Mutating a minibinder against a bacterial kinase

The target is a bacterial kinase, or possibly one domain of it: MPASELKTTTPVLYVFFGMIATGKSTLAQAWALHKKLRYYNSDLVRKQLAGINPTESRRQGIDAGIYSRDFSQQTYRALLERAEAGLQQGESVTLDASYQYKQDRAALRTLAKKLDCRVYFILCQCSEQEMKRRMDVRAQDPDAVSDGRWEIYLQQRKRFEPPDELAASELMVIDTQAPLEDLLKELDSKLP

The starting design was this 63-residue minibinder: NDDDEKGYEFYLFDKGESSGYLPMELTKKQYDKLADSELLKKIMKYSSKQAKKAKKLIEEFLA

Every structure and binding effect described here was predicted by computer rather than measured.

The first trial, K15Q, changed a binder loop lysine that formed a salt bridge with the target's D141. It was predicted to bind far worse and was dropped. The glutamine lay against the target's R138, and the binder moved, losing the backbone hydrogen bond from its G7 to the target's R38. With so much rearranged, the salt bridge alone cannot be blamed.

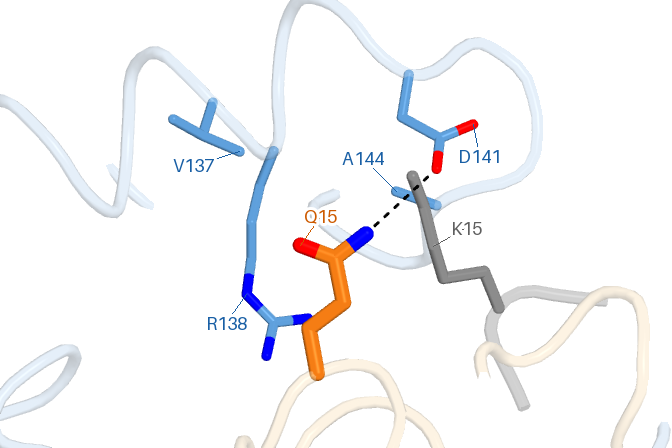
K15Q near the target's R138 and D141, with the old binder overlaid on the new pose, the old side chain gray, the new one orange and target residues blue. These views use one predicted model apiece and draw its polar contacts as dashes; some don't hold up in repeat predictions, and the text doesn't count them.

F13L replaced a loop phenylalanine resting against the target's S25. Predicted binding stayed about the same, and the starting sequence remained the working design. Leucine still reached S25, suggesting that this contact does not require an aromatic ring.

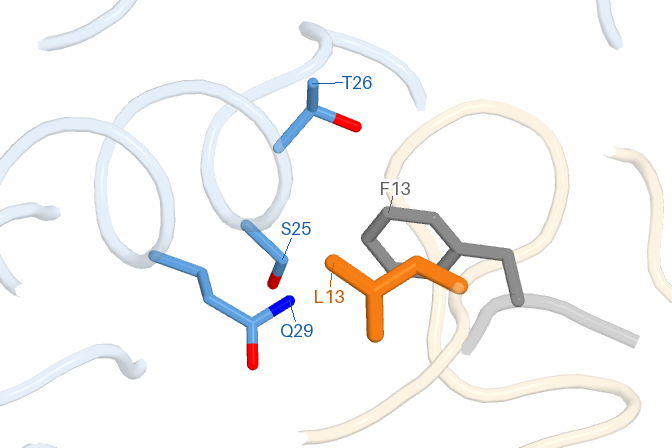
F13L beside the target's S25, T26 and Q29.

In the binder's second helix, M44F altered a methionine touching the target's A30. The variant was predicted to bind worse and was set aside. Phenylalanine reached the target's T26, A30, L33 and L180, but the binder changed position. The rigid ring may have fitted less comfortably than flexible methionine, despite touching more.

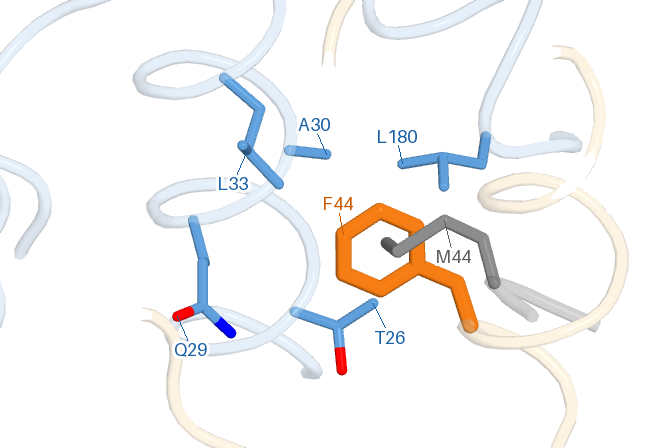
M44F among the target's T26, A30, L33 and L180.

Y8A, F13Q and D36E came together. Strand residue Y8 had leaned on the target's R38, F13 had touched S25, and D36 in the first helix had paired with the target's K36. Binding was predicted to be far worse, and none was kept. No reliable bound arrangement emerged. Removing both aromatic rings could have cost important packing, though no single mutation can be held responsible.

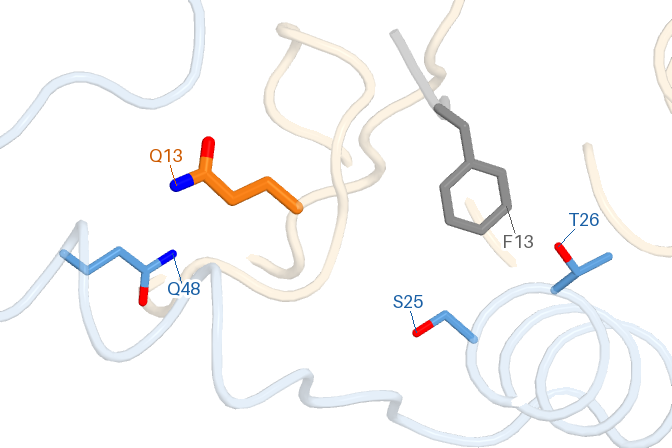
F13Q near the target's S25 and T26, with the variant overlaid on the earlier design's pose.

Y11L, Y21H and L22F all fell in the binder's loop. Y11 had touched the target's Q29, Y39 and L44 and hydrogen-bonded to Q29 through its backbone. Y21 had no consistent partner, and L22 only grazed the target's T55. The trio was predicted to bind worse and was discarded. In a shifted complex, L11 kept the backbone bond and met the target's Y39 and N41, H21 brushed the surface, and F22 settled against T55. These contacts offer no clear explanation.

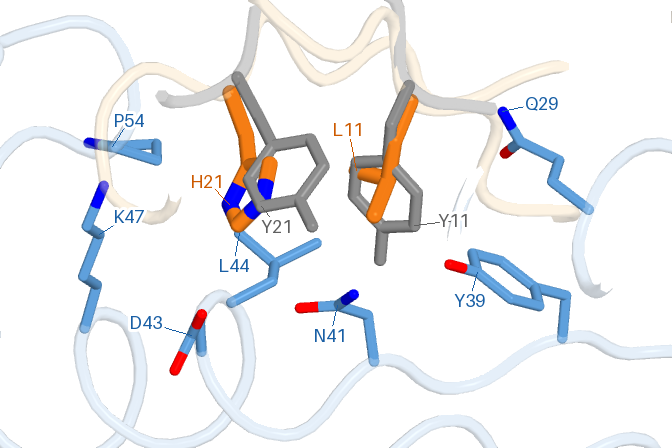
Y11L and Y21H with the target's Q29, Y39, N41, L44 and P54.

Next came E17L, Y21Q and D32E. Loop residues E17 and Y21 had no lasting hold on the target, while helical D32 touched its K36. Predicted binding was essentially unchanged, so the working design stood. L17 met the target's I20, A21, R138 and R149, Q21 hydrogen-bonded to the target's E56 backbone, and E32 stayed against K36. The binder also moved and lost its G7 backbone bond, so gains and losses may have cancelled.

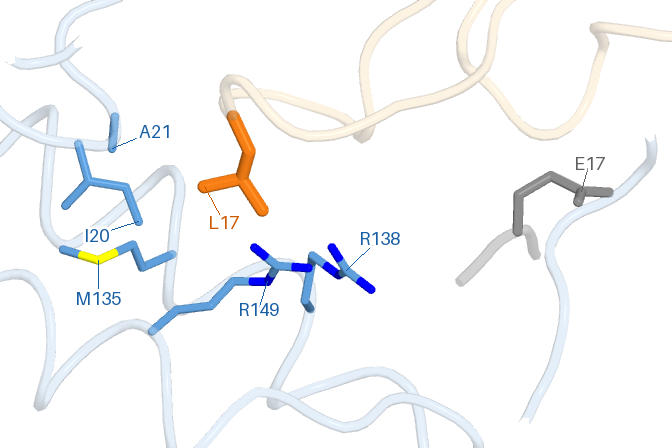
E17L near the target's I20, A21, R138 and R149, with the old binder overlaid on the new pose.

F10W enlarged a strand residue lying against the target's Q29 and L33. It was predicted to bind worse and went no further. Tryptophan held on to L33 but lost Q29, which suggests that the smaller ring fits this helix surface better.

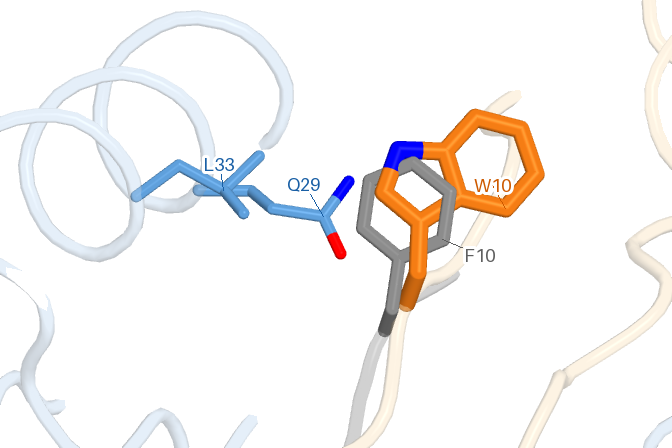
F10W beside the target's Q29 and L33.

With P23K, a loop proline touching the target's P54 became lysine. The model predicted worse binding, and proline stayed. Lysine touched the target's T55 instead, and the binder repositioned. Proline restricts the backbone, so it may help shape the loop as well as supplying a nonpolar contact.

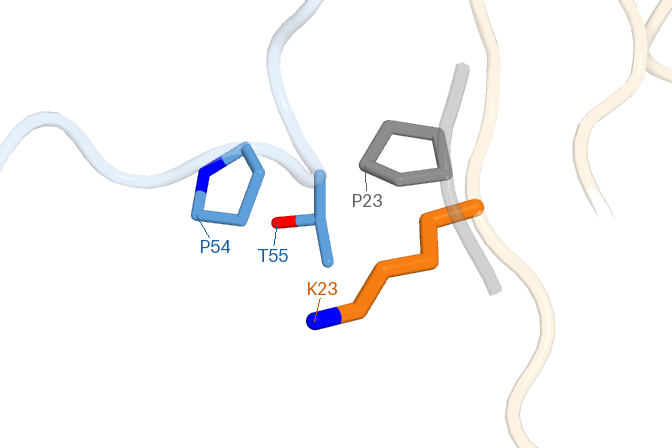
P23K next to the target's P54 and T55.

A35L changed a first-helix alanine nestled against the target's L33 and K36. This mutant was predicted to bind far worse and was abandoned. The model could not place it convincingly, perhaps because leucine needs more room than the gap allows.

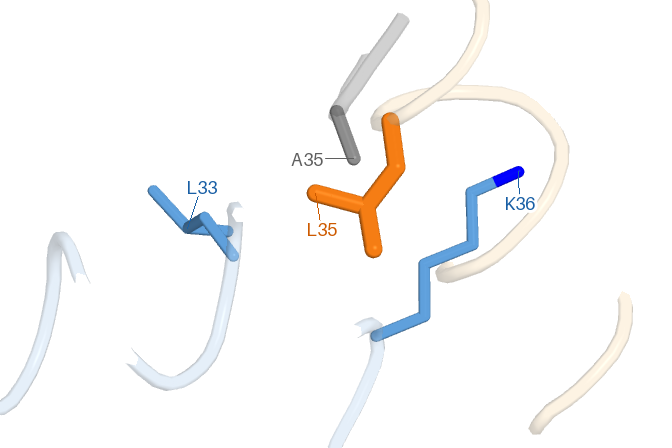
A35L with the target's L33 and K36.

A35R put arginine at that same spot against L33 and K36. Predicted binding was far worse here too, and alanine was retained. Again no dependable complex formed in the model. A similar result from a greasy side chain and a charged one points to size as the likely problem.

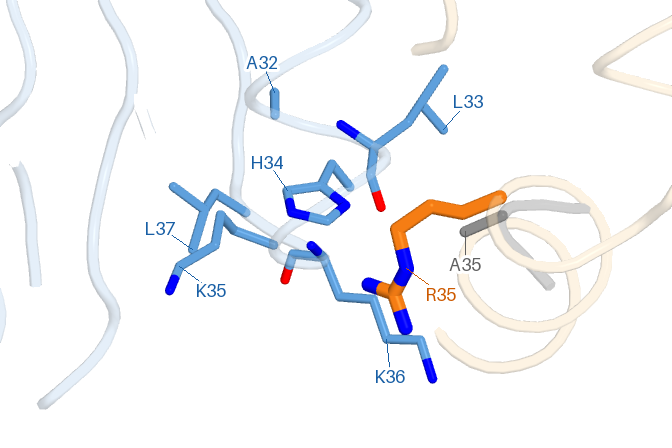
A35R near the target's L33 and K36, with the variant overlaid on the earlier design's pose.

Another trial combined F10R, K15R and L40I. F10 had touched the target's Q29 and L33, K15 had paired with D141, and L40 in the second helix had rested on L33. The combination was predicted to bind worse and was not adopted. I40 kept L33, but both arginines made only glancing contact, and the displaced binder lost its G7 backbone bond. Losing F10's packing would fit the F10W result, although the effects cannot be separated.

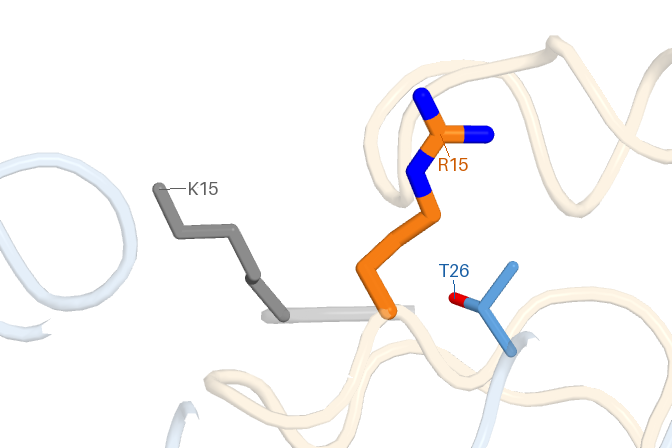
K15R near the target's T26, with the old binder overlaid on the new pose.

K15W returned to the lysine that paired with the target's D141. It was predicted to bind about as well as the working design, which stayed in place. The binder shifted, and W15 lay against the target's G23, T26, R134, L180 and L183, with a backbone hydrogen bond to G23. The salt bridge therefore looks replaceable, perhaps because a large ring can compensate with packing that glutamine did not supply.

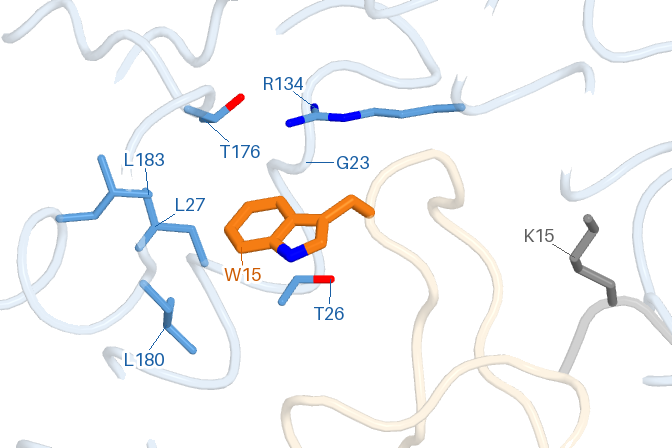
K15W among the target's G23, T26, R134, L180 and L183, with the old binder overlaid on the new pose.

S18D changed a loop serine with no regular target contact. The mutant was predicted to bind better and became the working design. Aspartate formed a salt bridge with the target's K24 and a hydrogen bond with S25, while its backbone bonded to the target's N41. A short acidic side chain suits a lysine beside a hydroxyl group, and it probably anchored a loose stretch of loop.

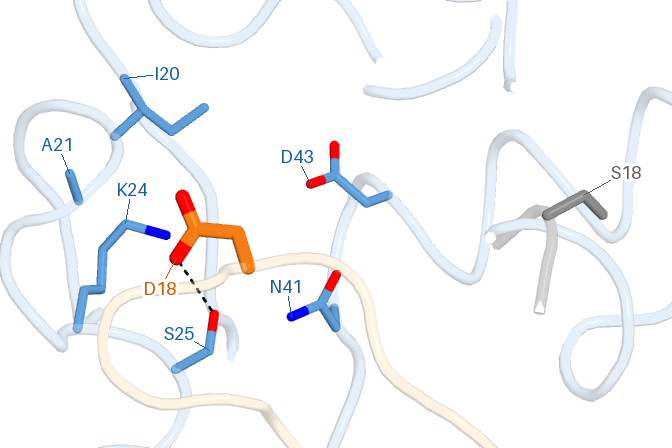
S18D near the target's K24, S25 and N41, with the old binder overlaid on the new pose.

Y11N, Y21F and I43V were then added to that design. Y11 had touched the target's Y39 and L44 and bonded to Q29 through its backbone, Y21 had skimmed R138, and I43 in the second helix had no persistent target contact. Predicted binding was far better, and all three entered the working design. N11 kept only the backbone bond, while neither F21 nor V43 engaged the target consistently. Elsewhere, D18 nestled against the target's K24, and K15 against R134 despite their like charges. The loop may have settled more favorably, but the contacts do not explain so large a gain or credit any one mutation.

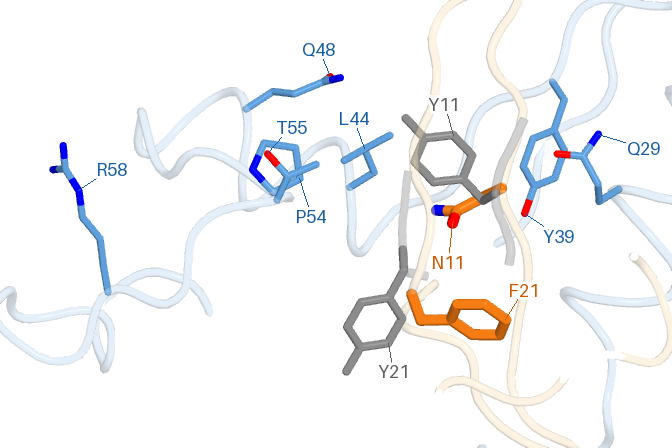
Y11N and Y21F with the target's Q29, Y39, L44, P54 and T55.

P23V, Y31M and D36W followed. P23 had touched the target's L44, P54 and T55. Y31, in the first helix, had lain across the target's L33, K36 and L37 and hydrogen-bonded to the L37 backbone, and D36 had paired with K36. This variant was predicted to bind far worse, leaving the working design unchanged. V23 lost its hold, M31 lost L37, and W36 touched K36 without a salt bridge. The G7 backbone bond also disappeared. Any of these losses could have contributed.

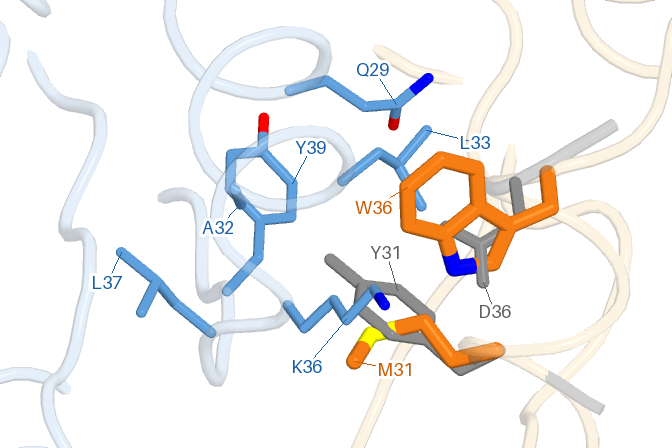
Y31M and D36W near the target's L33, K36 and L37.

Y31R, on its own, replaced the tyrosine spanning the target's L33, K36 and L37. The prediction was far worse binding, so tyrosine remained. Arginine hydrogen-bonded to the K36 and L37 backbones but no longer packed against L37, and the binder shifted. Methionine had lost that packing too, suggesting that the ring's fit matters more than extra hydrogen bonds.

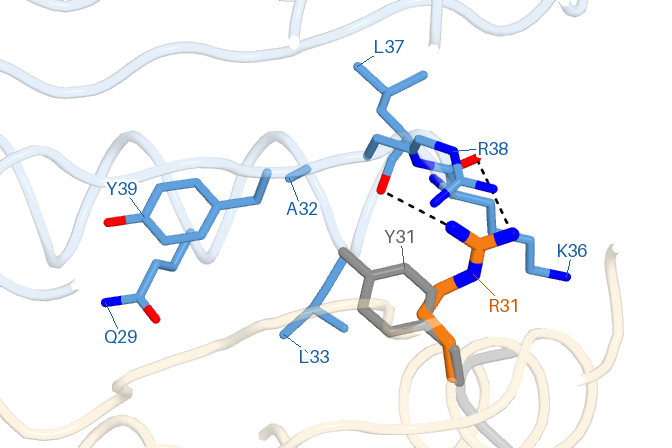
Y31R beside the target's L33, K36 and L37.

The best design carried Y11N, S18D, Y21F and I43V. Its modelled interface was confident, and it was predicted to bind far better than the start: NDDDEKGYEFNLFDKGEDSGFLPMELTKKQYDKLADSELLKKVMKYSSKQAKKAKKLIEEFLA

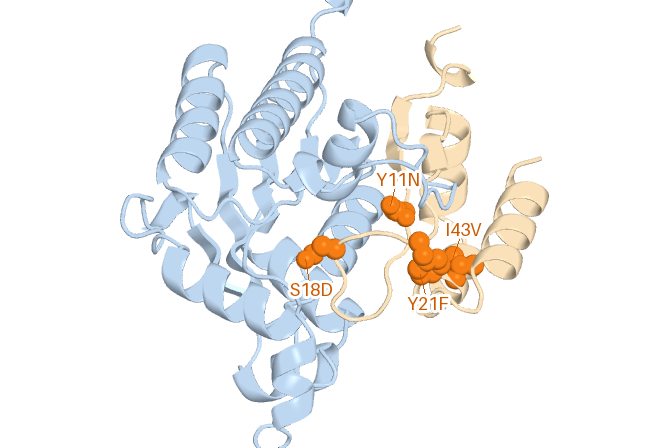
The final complex, with the target pale blue, the binder pale orange and side chains that differ from the start as orange spheres.

The predictions favor a binder that fits closely around the target's L33, K36 and L37, with phenylalanine at binder position 10, tyrosine at 31, a small alanine at 35 and methionine at 44 against nearby A30. The final model also keeps D36 paired with the target's K36, Y8 and the G7 backbone against R38, and the N11 backbone bonded to Q29, though these were not tested separately. In the loop, the predictions favor aspartate at 18 for the target's K24 and S25, and proline at 23 against P54. N11, F21 and V43 are supported only as a set. Position 13 tolerated leucine and position 15 tryptophan. The changes to avoid are added bulk at 10, 35 or 44, glutamine at 15, and replacing Y31 or P23.